The target was translation initiation factor 1A from a TACK-group archaeon, possibly a single domain of it: MAEEEEERQELRLPADNEVIGVVTRLLGYDRLEVKCADGYTRIARIPGKFKKKVWFREGDIVLVAPWDFQAHSKADVVWRYSRDEVKELERRGLLKFLEQSL

The starting binder was an antibody Fv: VH: QVHLVQSGAEVKEPGSSVTVSCKASGGDFRKMYISWVRQAPGQGLEWMGGIHVLLRDATSAQRFQGRVTFTADESTTTVYMDLSSLRSDDTAVYYCARIRSMNDDPDVIRPLRVIDSWGQGTLVTVSS VL: EIVMTQSPATLSLSSGERATLSCRASRSIDDSLAWYQQKPGQAPRLLIYDASTLATGFSARFAGSGSGTEFTLTISSLQSEDSAIYYCQQEDDDRIITFGQGTKVEIK

This is the structural model for those sequences.
Amino acid sequence: MAEEEEERQELRLPADNEVIGVVTRLLGYDRLEVKCADGYTRIARIPGKFKKKVWFREGDIVLVAPWDFQAHSKADVVWRYSRDEVKELERRGLLKFLEQSL
Amino acid sequence: QVHLVQSGAEVKEPGSSVTVSCKASGGDFRKMYISWVRQAPGQGLEWMGGIHVLLRDATSAQRFQGRVTFTADESTTTVYMDLSSLRSDDTAVYYCARIRSMNDDPDVIRPLRVIDSWGQGTLVTVSS
Amino acid sequence: EIVMTQSPATLSLSSGERATLSCRASRSIDDSLAWYQQKPGQAPRLLIYDASTLATGFSARFAGSGSGTEFTLTISSLQSEDSAIYYCQQEDDDRIITFGQGTKVEIK
Repeated sequence: MAEEEEERQELRLPADNEVIGVVTRLLGYDRLEVKCADGYTRIARIPGKFKKKVWFREGDIVLVAPWDFQAHSKADVVWRYSRDEVKELERRGLLKFLEQSL
Repeated sequence: QVHLVQSGAEVKEPGSSVTVSCKASGGDFRKMYISWVRQAPGQGLEWMGGIHVLLRDATSAQRFQGRVTFTADESTTTVYMDLSSLRSDDTAVYYCARIRSMNDDPDVIRPLRVIDSWGQGTLVTVSS
Repeated sequence: EIVMTQSPATLSLSSGERATLSCRASRSIDDSLAWYQQKPGQAPRLLIYDASTLATGFSARFAGSGSGTEFTLTISSLQSEDSAIYYCQQEDDDRIITFGQGTKVEIK
């Protein structure tokens, strides 16, 4: 209970090779279309490590790691932000890219 | 409920090629990932690779790389596996298989990679 | 590539006995493990996923357990219809699928 609340307050932020994005389409199987904060839209793969704990919907805010190859079009999902985490990202100004055309 | 129906048994000579078809019904074909698994007589299951229908994103297991091709035809909801340069140890039953999450809700992806639908199998015999 | 190793190769037991099938992964795969049942002349059927979740249509006599590198399928009271080959499969994020070599369960 308390440990889970403390973990939720430790917001996952992008590392150097990571970018925040919004899921714009569900492509089936383990593929998502993600519009990213750096202006690229990528096809993101959902790694198997998510499979029992995390489900994905259109509109979810995610953290992706672009692949070394095709870095502007391909990525792996590394985190899905909860509703509370999204509110904190917005408060910090990290979701301004959503105002552009969404 | 997804159903997978495969083409009939084939007898082939060494060095030739075979194409096995897999017609899908039930569900959204474009969002499917169709995989292929073979089983030699008296042997275990061997994954060959698969294809995401919409994205045409194909993966082949390393031991089949260069010999196997996966394609999809949306108009007939059919996926094809083409295996070339056949040899006697390619004699097997070939299954097509849908890999997906166990959640059928179209508004959610649960990232679970299991085979929840199998075709009936296609026996390919490579004669000597 | 993740190597899946099953043991024993064959398990011969009397009806009503408890069967224990093992599957080992060459690296930790957390609980990313599925089991399939295959009867002669048939395609495999999904039996267990997420290491321990029983698929629809199977008796609660089947139970999966384990995490990391060691996994077990238990059949608590063998029935004649349980005679089959059982395969484990890793479902981790390698973009490939790997099966164990199978355990044949024979009921006498």

Numbering is sequential along each chain, not by an antibody scheme. The site comprised the target's Leu26–Leu32 segment, a lysine-rich and aromatic stretch from Ile43 to Arg57, and nearby Trp67 and Lys74. Initially, heavy-chain CDR-H3 lay against target Ile46 and Trp55, while CDR-H1 and CDR-H2 met target Leu27–Arg31. All structures and binding effects were computed, by scoring modelled interfaces, rather than measured.

The first variant, heavy-chain Ile109His with light-chain Asp93Gly, was far inferior to the start by the score. Ile109 had nestled against target Leu26, Gly28 and Ile46 and made a backbone hydrogen bond with Phe56. The variant could not be placed reliably, perhaps because polar histidine suited this greasy patch poorly.

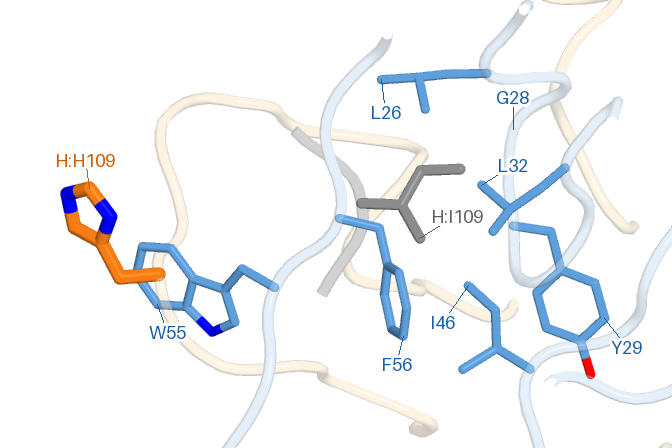
Heavy-chain Ile109His, overlaid on the earlier pose near target Leu26, Ile46 and Phe56, with the old side chain gray, the new orange and target residues blue. Dashes in these pictures mark polar contacts in a single prediction; the text goes by what most predictions agree on, which may be fewer bonds.

Heavy-chain Val108Leu and Ile109Glu with light-chain Arg95Ile were predicted to destabilize the complex. Leu108 preserved contact with target Trp55 and Arg57, but Glu109 lost target Ile46 and brought its negative charge near Asp30, a plausible cost.

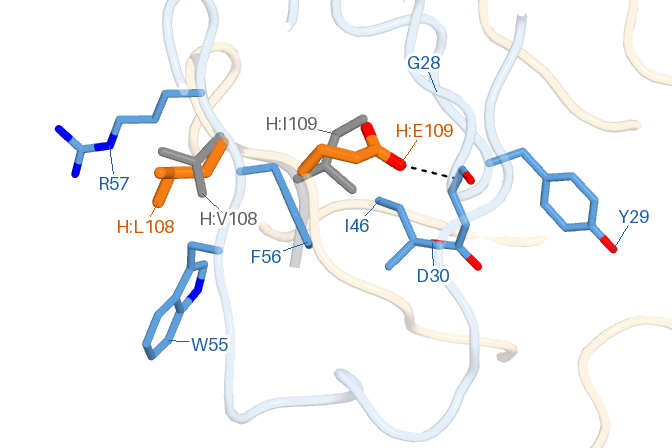
Heavy-chain Ile109Glu and Val108Leu near target Asp30, Ile46 and Trp55.

Heavy-chain Leu55Ile and Arg110Tyr with light-chain Asp31Asn left the score essentially unchanged. Ile55 traded target Leu27 and Arg31 for Ile43, and Tyr110 traded target Trp55 for Lys52. Light-chain residue 31 now held Lys52 by a hydrogen bond instead of a salt bridge. Gains and losses may have cancelled.

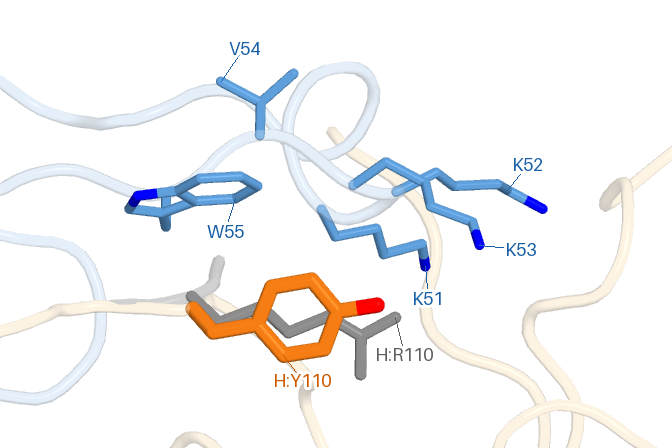
Heavy-chain Arg110Tyr near target Lys52 and Trp55.

With heavy-chain Val108Asp and Pro111Met and light-chain Asp93Met, the antibody was expected to be a weaker binder. The pose shifted, residue 111 left target Ile46, and heavy-chain Ile109 lost its backbone bond to target Phe56. Met93's new contacts with target Pro47 and Gly48 apparently could not compensate.

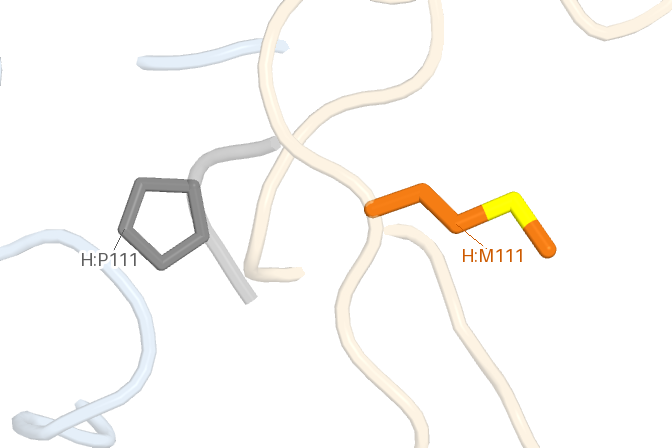
Heavy-chain Pro111Met, with the old binder overlaid on the new pose and no target residue close enough to draw.

Heavy-chain Arg110Tyr and Arg113Tyr with light-chain Ser32Phe were superior by the score, and this variant became the current lead. Tyr110 lay against target Lys52 and Trp55, hydrogen-bonding to the Lys52 backbone. Tyr113 settled against target Tyr29 and Asp30, and Phe32 reached target Lys51 and Lys52, where serine had made no lasting contact. Aromatic rings can cover lysine's long hydrocarbon stem, and shedding arginines probably suited this basic surface. Arg110Tyr had also appeared in the neutral variant, so it could not be credited alone.

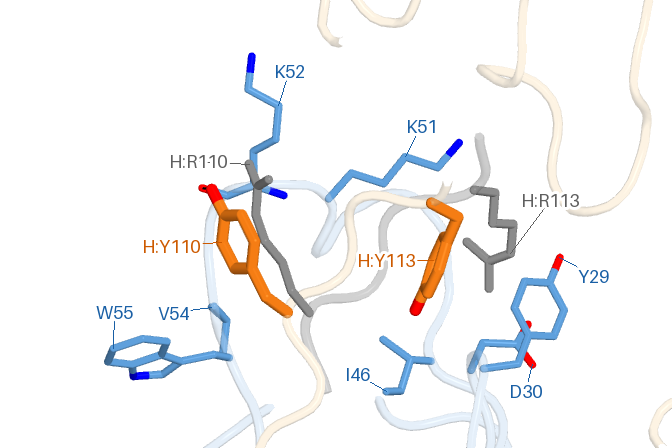
Heavy-chain Arg110Tyr and Arg113Tyr near target Tyr29, Lys52 and Trp55.

Heavy-chain Val108Trp and Pro111Ser with light-chain Asp94Ser were predicted to destabilize the complex severely. In the current lead, Pro111 sat against target Ile46, Phe50 and Phe56, and Asp94 formed a salt bridge with target Arg45. These contacts vanished as the pose shifted, and bulky Trp108 found no stable partner.

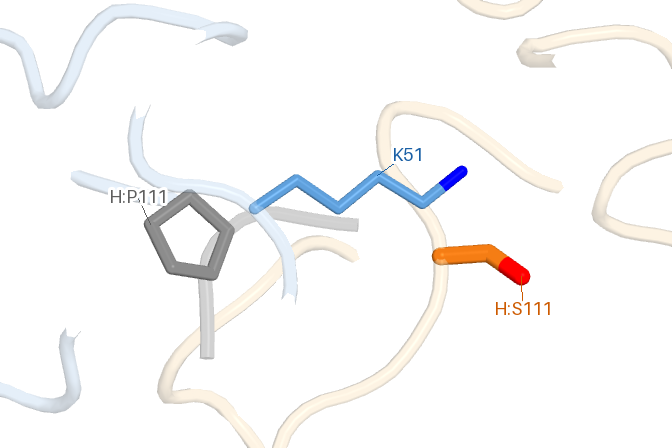
Heavy-chain Pro111Ser near target Lys51, with the old binder overlaid on the new pose.

Light-chain Asp31Tyr and Asp94Ser also gave a far inferior score. Tyr31 still touched target Lys52, but the salt bridges to Lys52 and Arg45 were gone. Asp94Ser had now featured in both of these large declines, suggesting, without isolating, a need for its charge.

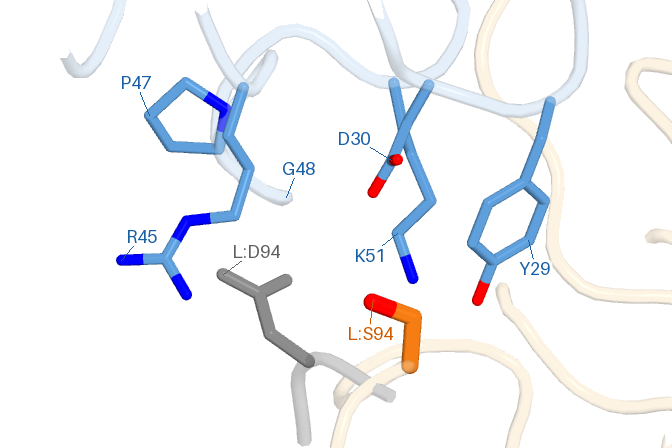
Light-chain Asp94Ser near target Asp30, Arg45 and Gly48.

A much weaker binder was expected from heavy-chain Leu55His with light-chain Phe32Tyr and Asp92Thr. Leu55 had rested on target Leu27, Arg31 and Ile43, a largely hydrocarbon surface that histidine may fit poorly. No dependable pose emerged, so the cause remained uncertain.

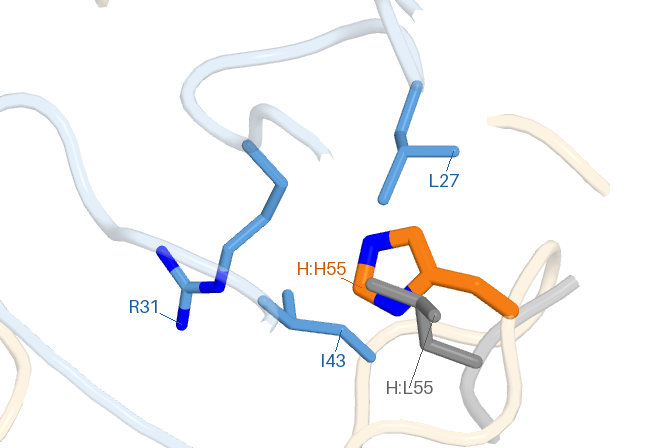
Heavy-chain Leu55His near target Leu27, Arg31 and Ile43.

Heavy-chain Leu55Val and Asp107Asn were predicted to stabilize the complex and entered the current lead. Val55 retained target Arg31 and Ile43, while heavy-chain His52 gained target Arg31 and heavy-chain Asp57 added a salt bridge to target Lys74. The shorter side chain may have let CDR-H2 settle closer. Residue 107 only grazed the target before and after.

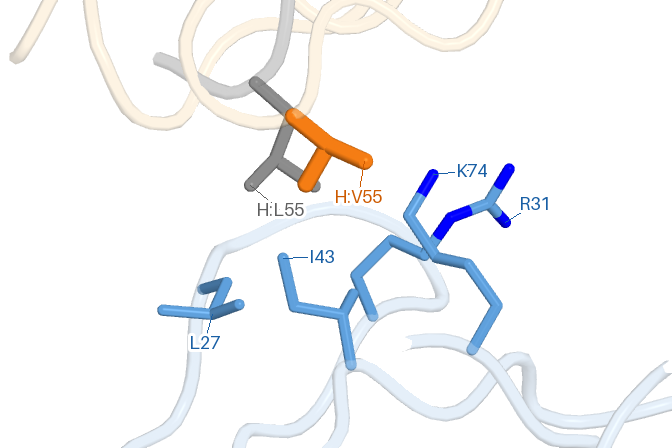
Heavy-chain Leu55Val near target Arg31, Ile43 and Lys74.

Heavy-chain Leu112Phe with light-chain Arg95Asp proved inferior by the score. Phe112 lost leucine's contact with target Lys52. Arg95 had formed a salt bridge with target Asp30, and aspartate replaced that attraction with likely repulsion, despite hydrogen-bonding to target Tyr29.

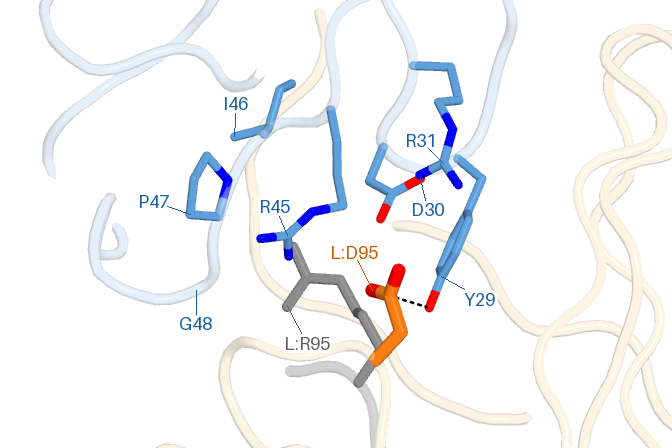
Light-chain Arg95Asp near target Tyr29, Asp30 and Arg45.

The prediction for heavy-chain Tyr110Phe with light-chain Asp93Ser and Arg95Ser was a weaker binder. Phe110 kept tyrosine's contacts with target Lys52 and Trp55. The serines, however, only brushed the target, giving up Asp93's backbone hydrogen bond to Arg45 and Arg95's salt bridge to Asp30, which seemed the likelier cost.

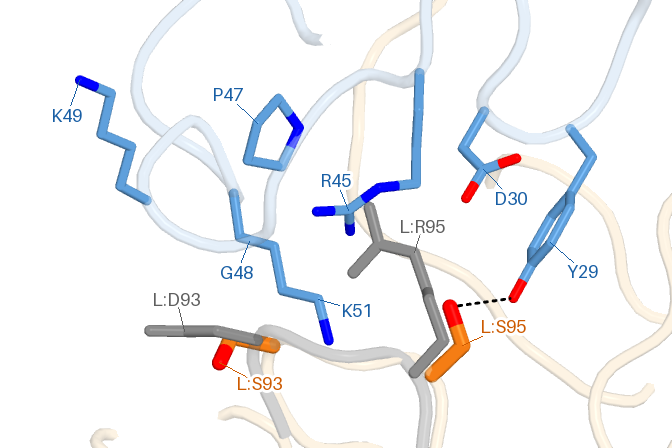
Light-chain Arg95Ser and Asp93Ser near target Asp30, Arg45 and Gly48.

Heavy-chain Ile99Val and Pro111Leu with light-chain Phe32Val were far inferior by the score. Val99 stayed on target Tyr29, but Leu111 lost target Val54 and Phe56, and Val32 scarcely reached target Lys51 and Lys52. Both proline's compact ring and phenylalanine's broad face may have been missed.

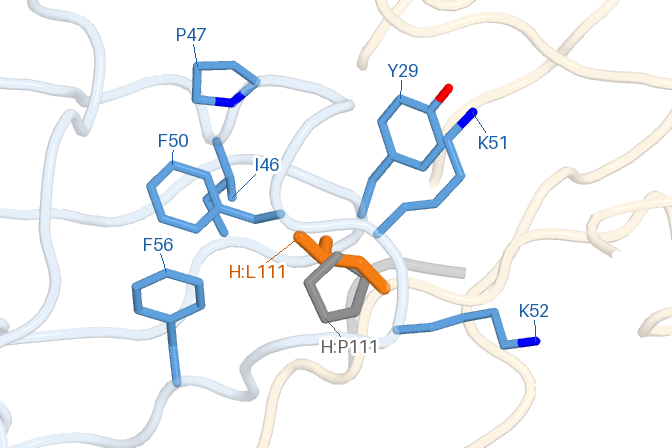
Heavy-chain Pro111Leu near target Ile46, Phe50 and Phe56.

Heavy-chain Val108Ile with light-chain Phe32Arg and Asp92Glu was predicted to destabilize the complex greatly. Ile108 still met target Trp55, and residue 92 remained peripheral. Arg32 hydrogen-bonded to the target's Lys51 backbone but put positive charge beside Lys51 and Lys53, making repulsion a reasonable explanation.

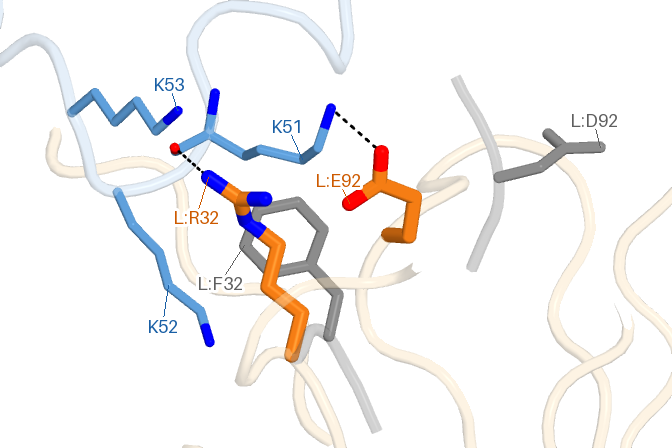
Light-chain Phe32Arg and Asp92Glu near target Lys51, Lys52 and Lys53.

Heavy-chain Tyr33Pro and Asn107Phe with light-chain Asp50Ser yielded what was expected to be a far weaker binder. Tyr33 had leaned on target Tyr29, and Asp50 had paired with target Lys52. Losing either could have mattered, as could proline distorting the backbone, but without a trustworthy pose these could not be separated.

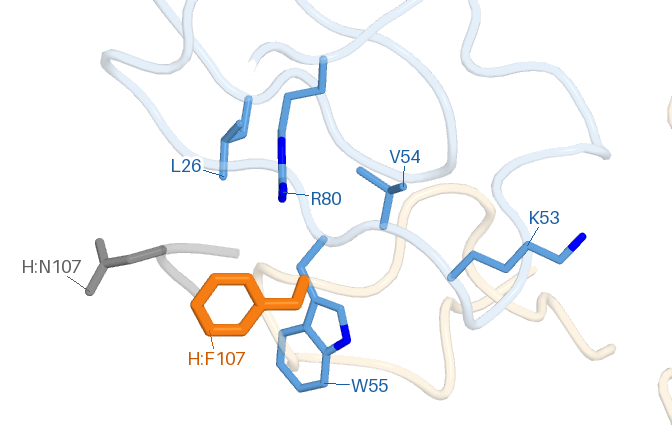
Heavy-chain Asn107Phe, overlaid on the earlier pose near target Leu26, Trp55 and Arg80.

Heavy-chain Asp57Ile and Leu112Tyr with light-chain Arg95Asp were inferior by the score. Tyr112 maintained contact with target Lys52. Ile57 still touched target Arg31 and Lys74 but could not form aspartate's salt bridges, and Asp95 lost target Asp30. The missing charge pairs probably contributed.

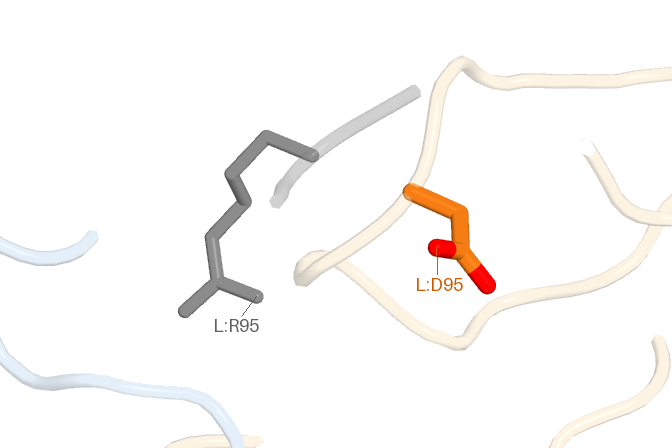
Light-chain Arg95Asp, with the old binder overlaid on the new pose and no target residue close enough to draw.

Heavy-chain Asn103Ile and Leu112Trp with light-chain Arg95His gave an expected stronger binder, which became the current lead. Ile103 reached target Trp55, where asparagine had no consistent contact, and Trp112 stayed against target Lys52. His95 hydrogen-bonded to target Asp30 and the Ile46 backbone and lay against Arg45. Being mostly neutral, it plausibly kept hold of Asp30 while avoiding arginine's repulsion from target Arg45 and Lys51, though no substitution here was tested alone.

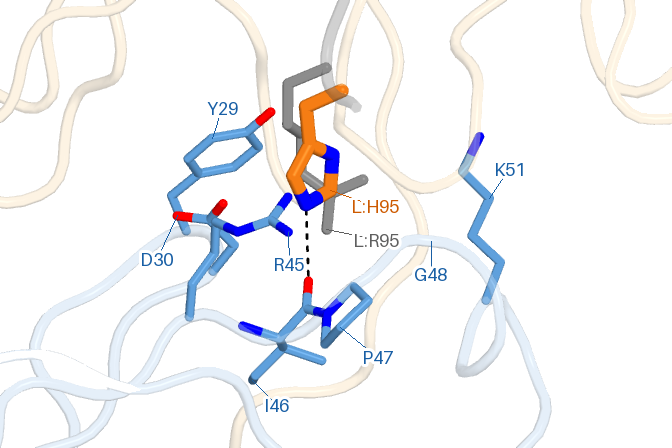
Light-chain Arg95His near target Asp30, Arg45 and Ile46.

Heavy-chain Asn107Lys, Tyr110Gln and Tyr113His were predicted to destabilize the complex. Lys107 stayed marginal, and His113 kept tyrosine's contacts with target Tyr29. Gln110 added hydrogen bonds to the target backbone but no longer packed against Lys52, while heavy-chain Pro111 lost target Phe56 and its backbone bond to Lys52. The extra polar contacts apparently did not make up for this.

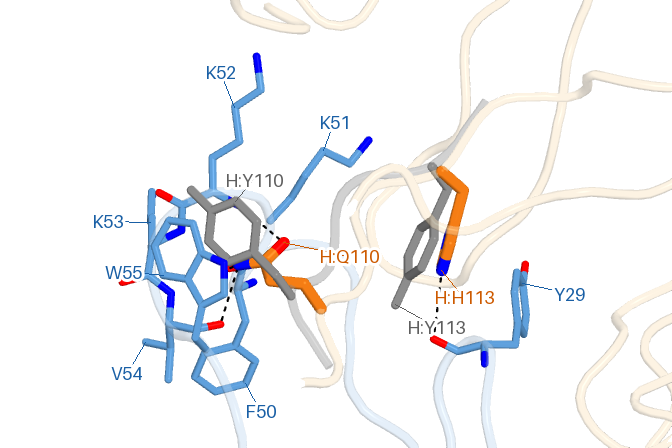
Heavy-chain Tyr110Gln and Tyr113His near target Tyr29, Lys52 and Trp55.

The best design carried heavy-chain Leu55Val, Asn103Ile, Asp107Asn, Arg110Tyr, Leu112Trp and Arg113Tyr, with light-chain Ser32Phe and Arg95His. It was far superior to the start by the score, and its interface was predicted with confidence.

Its sequence was: VH: QVHLVQSGAEVKEPGSSVTVSCKASGGDFRKMYISWVRQAPGQGLEWMGGIHVLVRDATSAQRFQGRVTFTADESTTTVYMDLSSLRSDDTAVYYCARIRSMIDDPNVIYPWYVIDSWGQGTLVTVSS VL: EIVMTQSPATLSLSSGERATLSCRASRSIDDFLAWYQQKPGQAPRLLIYDASTLATGFSARFAGSGSGTEFTLTISSLQSEDSAIYYCQQEDDDHIITFGQGTKVEIK

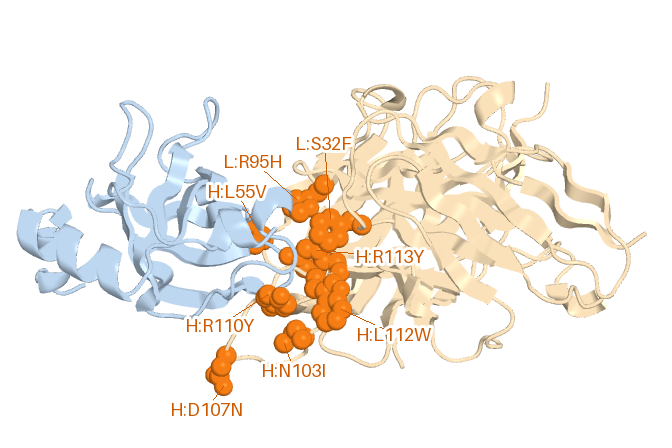
The final complex, with the target pale blue, the binder pale orange and side chains differing from the start as orange spheres.

Because substitutions came in groups, the lessons for individual positions are inferences. The predictions favored a hydrophobic CDR-H3 core, with heavy-chain Ile109 and Pro111 against target Leu26, Ile46, Phe50 and Phe56, and heavy-chain Val108 and Ile103 on target Trp55. They favored aromatics at heavy-chain 110 and light-chain 32 over the target's lysine stretch, tyrosines at heavy-chain 33 and 113 on target Tyr29, and a small aliphatic residue at heavy-chain 55.

Around this core, they favored aspartates at heavy-chain 57, facing target Arg31 and Lys74, at light-chain 50, facing Lys52, and at light-chain 94, facing Arg45. Histidine suited light-chain 95, between target Asp30 and Arg45. They disfavored replacing heavy-chain Ile109 or Pro111, removing those aspartates, and placing negative charge by target Asp30 or positive charge by target Lys51 and Lys53.